Q: What is the starting design, and how does it sit on its target?

A: It is a 67-residue minibinder against dihydroneopterin aldolase from a Spirochaetaceae bacterium.

Target: MQRDGVQLVDVGFHGLAVSCVIGVRESERLSAQDVLLDLSVRYDAARAIASDSLEDAIDYTAAARWCAACLRRSRFRLLERACAALAEGLLDEFSAATEVRVTLRKPRALQEGDYAYASLHRVR

Starting binder: MALSDEQFMRFMRLRREVLKEHPELKRDFAAILAVLEGDADHAAYLPNGEKAEDHPLYKKAVEVVAQ

The binder's first helix lies across target Trp66, Ala69 and Phe94, between a basic flank (Arg65, Arg72, Arg73) and an acidic one (Asp92, Glu93). Its second helix reaches target Glu55 and Arg65. All structures and outcomes here are computed, with a predicted interface score judging each candidate in place of an experiment.

Q: What does aspartate do in place of binder Arg27, which rests against target Glu55?

A: Computed binding goes down, and the binder's placement becomes uncertain. An acid beside Glu55 probably brings repulsion.

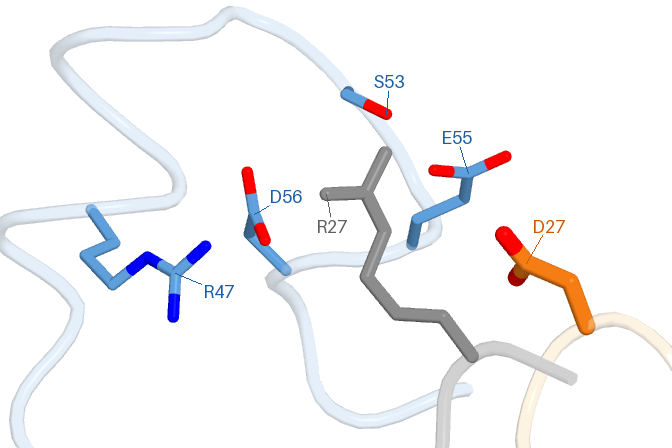
Aspartate in place of Arg27 near target Glu55 and Asp56, with the old side chain gray, the new orange and target residues blue. In every panel, a dashed line is a polar contact in that particular model; the description keeps to bonds found in a majority of the models.

Q: And leucine in place of Met9, with tyrosine in place of Met12? Both methionines touch target Trp66; Met9 also meets target Ala69, and Met12 target Glu93 and Phe94.

A: This is superior by the score and becomes the parent sequence. Those contacts persist, Leu9 also reaches target Arg73, and binder Arg13 no longer crowds that like charge. Less flexible side chains may suit this aromatic patch, though neither mutation is isolated.

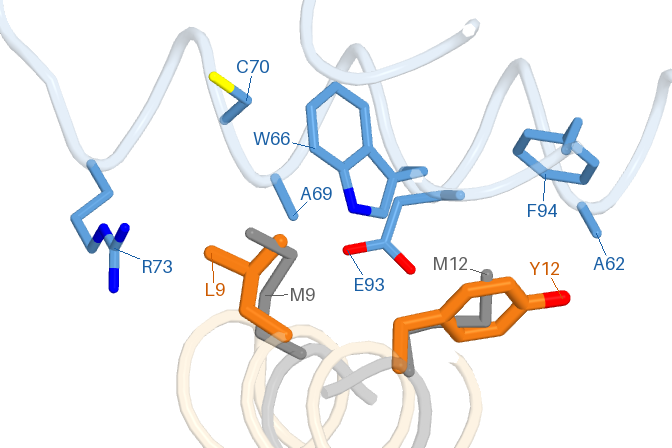
Leu9 and Tyr12 near target Trp66, Arg73 and Phe94.

Q: What about glutamate in place of that Leu9, plus glycine in place of Lys26, which hydrogen-bonds to the backbone of target Glu55 and Ala57?

A: Predicted binding is far weaker, with no reliable pose. Burying a charge and removing the lysine could each be costly.

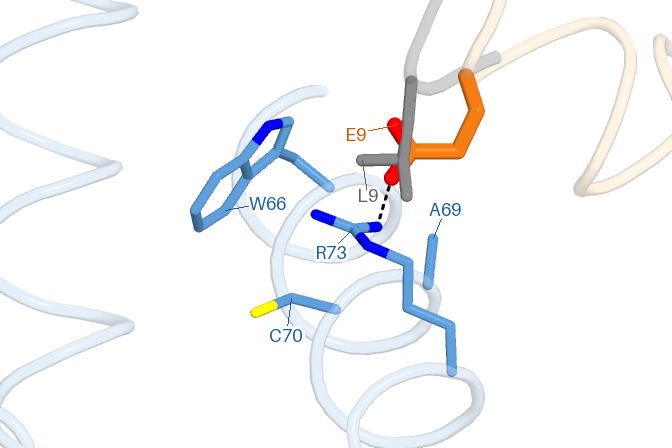
Glu9 near target Trp66 and Ala69.

Q: Binder Glu37 forms a salt bridge with target Arg65. How does aspartate fare in its place?

A: Computed binding goes up, and Asp37 is carried forward. The bridge remains, perhaps held more neatly by the shorter acid.

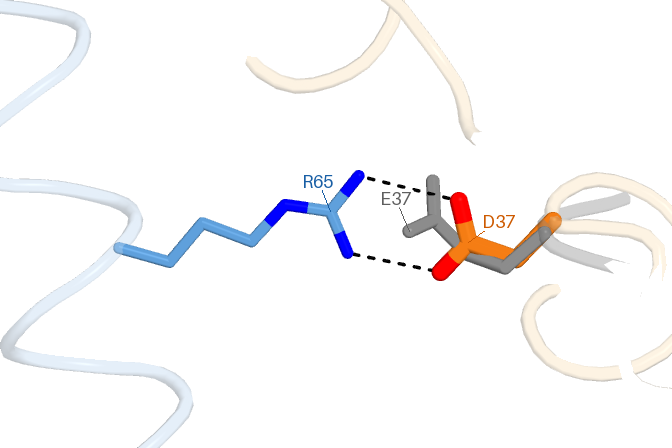
Asp37 beside target Arg65.

Q: Take proline in place of Asp5, phenylalanine in place of Glu6, leucine in place of Phe8 and histidine in place of Leu9. The acids pair with target Arg72 and Arg73 respectively; the others touch target Trp66.

A: The set is predicted to be severely damaging, leaving no dependable placement. It plausibly sacrifices both charge pairing and nonpolar packing.

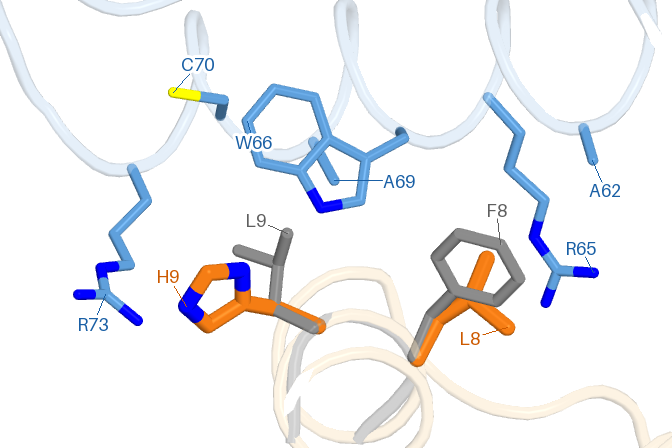
Leu8 and His9, overlaid on the earlier pose, near target Arg65 and Trp66.

Q: And methionine in place of Leu3, which makes a backbone hydrogen bond to target Arg65?

A: It is inferior by the score. The bond survives, so the contacts leave the drop unexplained.

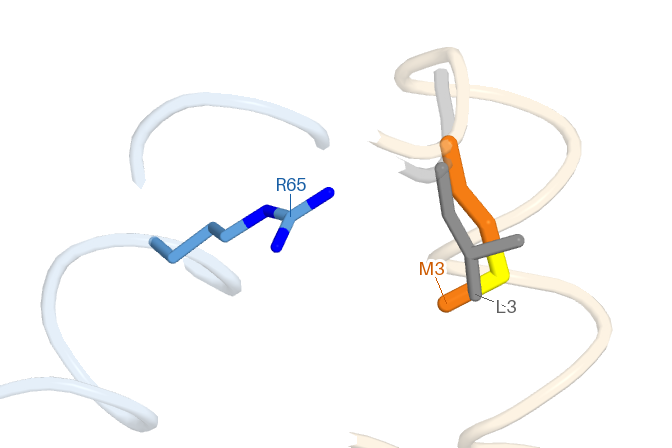
Met3 near target Arg65.

Q: What of tyrosine in place of Phe8, arginine in place of Leu9, leucine in place of Arg16 and tyrosine in place of Arg27? The first two cover target Trp66; the arginines pair with target Glu93 and Glu55 respectively.

A: Computed binding falls steeply, and the pose is unresolved. Lost salt bridges and a new positive charge near target Arg73 are likely contributors.

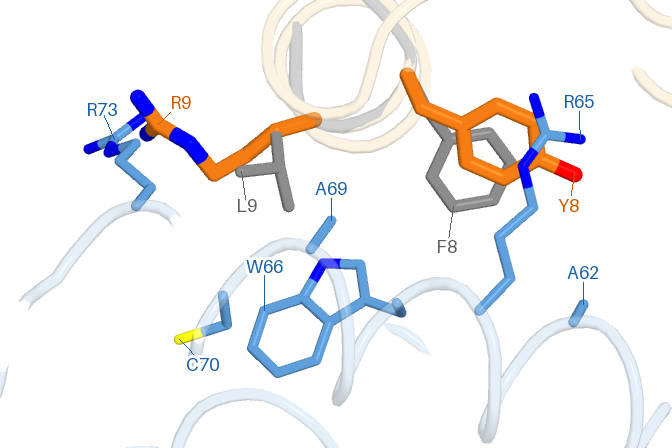
Tyr8 and Arg9, overlaid on the earlier pose, near target Trp66 and Arg73.

Q: How about isoleucine in place of Val65, which makes no lasting contact with the target?

A: It is predicted to be tolerated, with essentially no change, and the parent sequence stays. Ile65 also lies outside the interface.

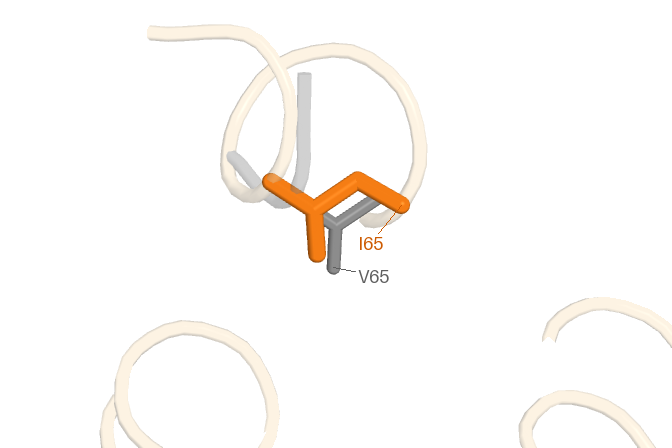
Binder Ile65, with no target residue close enough to draw.

Q: Consider proline in place of Asp5, glutamine in place of Tyr12, tyrosine in place of Arg15 and arginine in place of Glu63. Asp5 pairs with target Arg72, Tyr12 meets the aromatic patch, Arg15 hydrogen-bonds to target Glu93's backbone, and Glu63 has no regular partner.

A: This candidate is far inferior by the score and cannot be placed reliably. Any of the altered interface positions could be responsible.

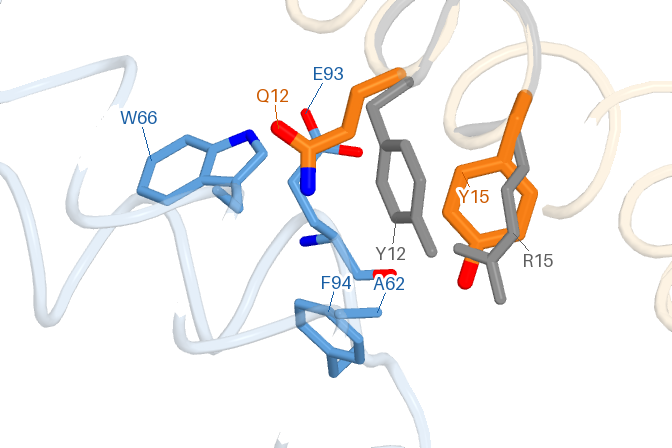
Gln12 and Tyr15, overlaid on the earlier pose, near target Trp66, Glu93 and Phe94.

Q: And tyrosine in place of Asp5, methionine in place of Phe8, glutamine in place of Lys26 and lysine in place of Arg27? The first two meet the target's Arg65 to Arg72 stretch, the others its Glu55.

A: Computed binding drops sharply, and no clear pose emerges. Disturbing both helices' footholds may be too much.

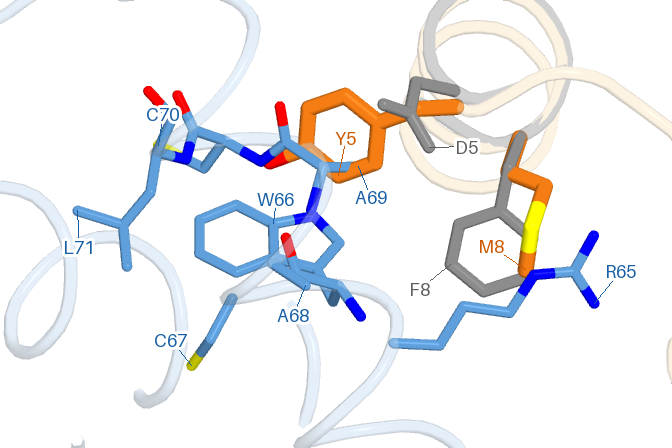
Tyr5 and Met8, overlaid on the earlier pose, near target Trp66 and Ala69.

Q: What about glutamine in place of Ala2, lysine in place of Tyr45 and valine in place of Glu50, none of which consistently touches the target?

A: The candidate is predicted to bind more tightly and becomes the parent sequence. Gln2 brushes target Arg65 while the others stay clear, which hardly explains the gain.

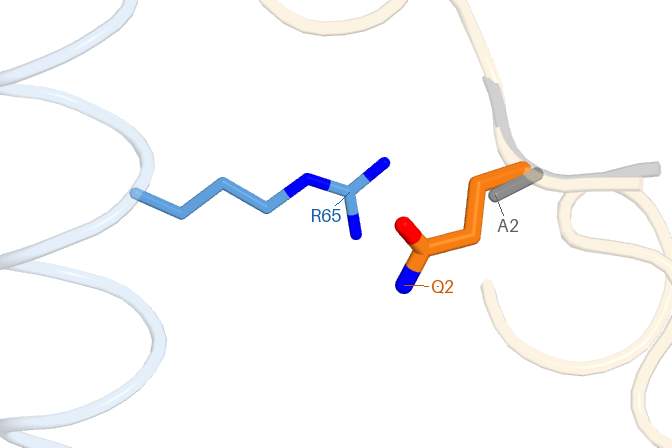
Gln2 near target Arg65.

Q: And isoleucine in place of Leu3, with its backbone bond to target Arg65, plus glycine in place of Pro47, away from the interface?

A: The pair is predicted to be advantageous, and both are kept. Ile3 only grazes Arg65, so that bond appears dispensable; the source of the gain is unclear.

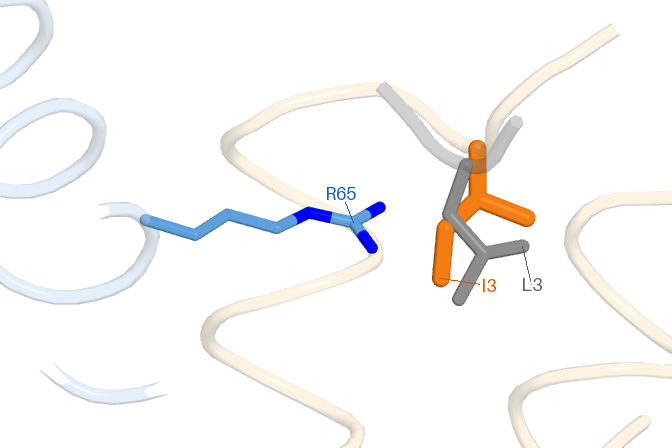
Ile3 near target Arg65.

Q: Suppose methionine stands in place of Glu6, glutamate in place of Arg13, lysine in place of His42 and isoleucine in place of Val65. Glu6 pairs with target Arg73, Arg13 skims target Glu93, and the others lack steady partners.

A: Computed binding rises, and all four enter the parent sequence. Met6 lies against Arg73 without a salt bridge, Glu13 still skims Glu93, and binder Arg27 gains packing against target Glu55. Nonpolar contact with Arg73's long side chain may suffice, but no mutation can be singled out.

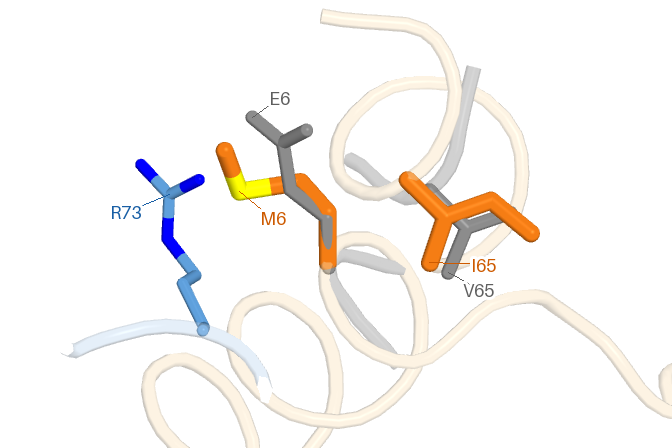
Met6 and Ile65, with target Arg73 drawn.

Q: What does tryptophan do in place of Phe8, which nestles against target Arg65 and Trp66?

A: It is predicted to bind much more weakly, with no settled pose. The larger ring probably does not fit.

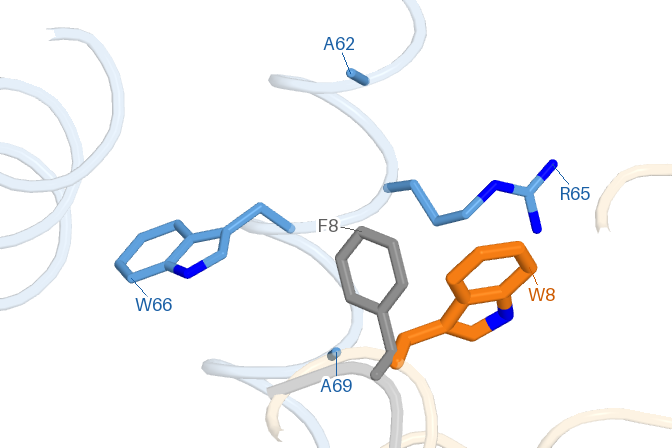
Trp8 near target Arg65 and Trp66.

Q: And glutamate in place of both Met6 and Leu9, with glutamine in place of Tyr12? Met6 touches target Arg73, and the others target Trp66.

A: The candidate is greatly inferior by the score, and its placement is uncertain. Polar replacements likely leave the nonpolar patch poorly covered.

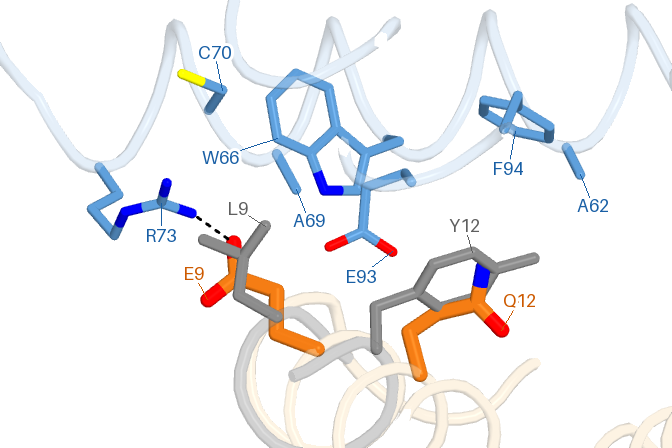
Glu9 and Gln12 near target Trp66 and Phe94.

Q: How does tyrosine fare in place of Arg16, which touches target Asp92 and forms a salt bridge with target Glu93?

A: Computed binding goes down heavily. Tyr16 keeps only the Asp92 contact, suggesting that the charge pair matters.

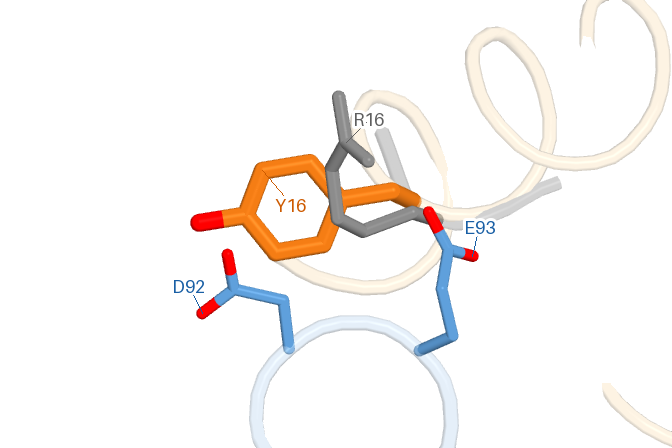
Tyr16 near target Asp92 and Glu93.

Q: What about histidine in place of Asp5, partner of target Arg72, and glutamate in place of Lys26, which bonds to the backbone of target Glu55 and Ala57?

A: This is predicted to be very damaging. The binder relocates: His5 touches target Ala17, Val18 and Ser19 and hydrogen-bonds to target Asp34, while Glu26 sits against the like-charged target Asp114. The original site probably loses its charge match.

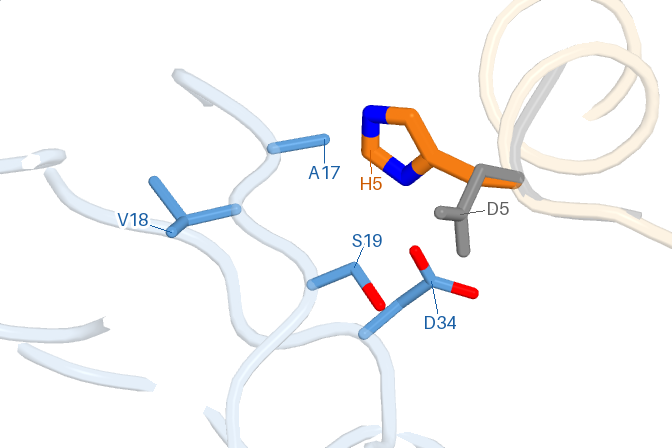
His5 near target Val18 and Asp34, with the old binder overlaid on the new pose.

Q: And lysine in place of Arg15, the hydrogen-bond donor to target Glu93's backbone?

A: Predicted binding is much weaker, without a trustworthy pose. The charge is unchanged, so arginine's reach and bonding geometry seem important.

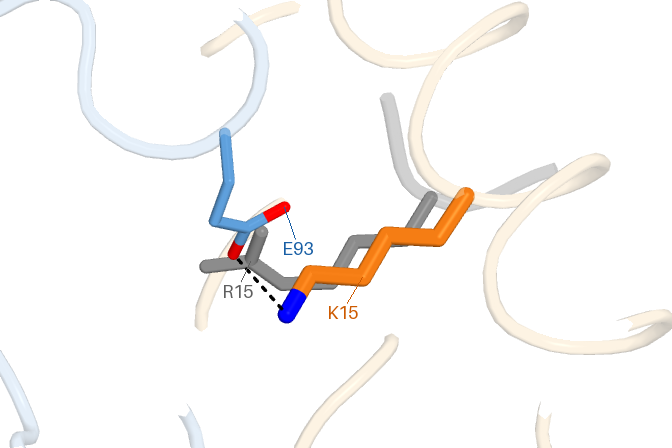
Lys15 near target Glu93.

Q: What of glutamate in place of Met6, against target Arg73, with tyrosine in place of that same Arg15?

A: Computed binding falls a long way, and the pose is undefined. Earlier parent sequences accommodate Glu6, making the loss of Arg15 the likelier cause.

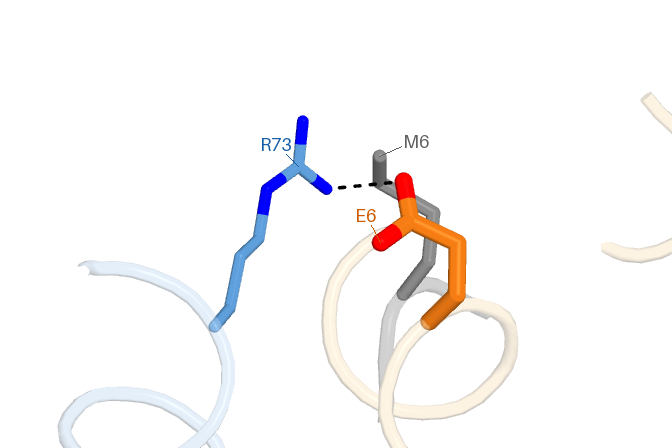
Glu6 beside target Arg73.

Q: Which design is best overall?

A: The parent sequence with Gln2, Ile3, Met6, Leu9, Tyr12, Glu13, Asp37, Lys42, Lys45, Gly47, Val50 and Ile65. It is far superior to the start by the score, with a confidently predicted interface.

Best binder: MQISDMQFLRFYELRREVLKEHPELKRDFAAILAVLDGDADKAAKLGNGVKAEDHPLYKKAVEVIAQ

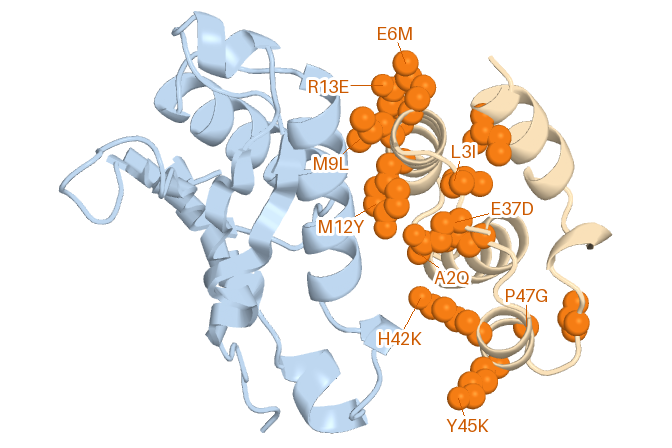
The final complex, with the target pale blue, the binder pale orange and side chains that differ from the start as orange spheres.

Q: What does this target want from a binder?

A: The predictions favor a nonpolar center over target Trp66, Ala69 and Phe94, supplied by binder Phe8, Leu9 and Tyr12, with Met6 against target Arg73.

Around it they favor complementary charges: binder Asp5 for target Arg72, Asp37 for target Arg65, Arg16 for target Glu93 and Arg27 for target Glu55. Binder Arg15 and Lys26 add hydrogen bonds to the target's backbone. Single mutations support positions 8, 15, 16, 27 and 37 directly; the rest are inferred from combinations.

They disfavor charge at binder position 9, glutamine at 12 and acids facing target Glu55. Even conservative mutations can be costly, as with tryptophan at 8 and lysine at 15.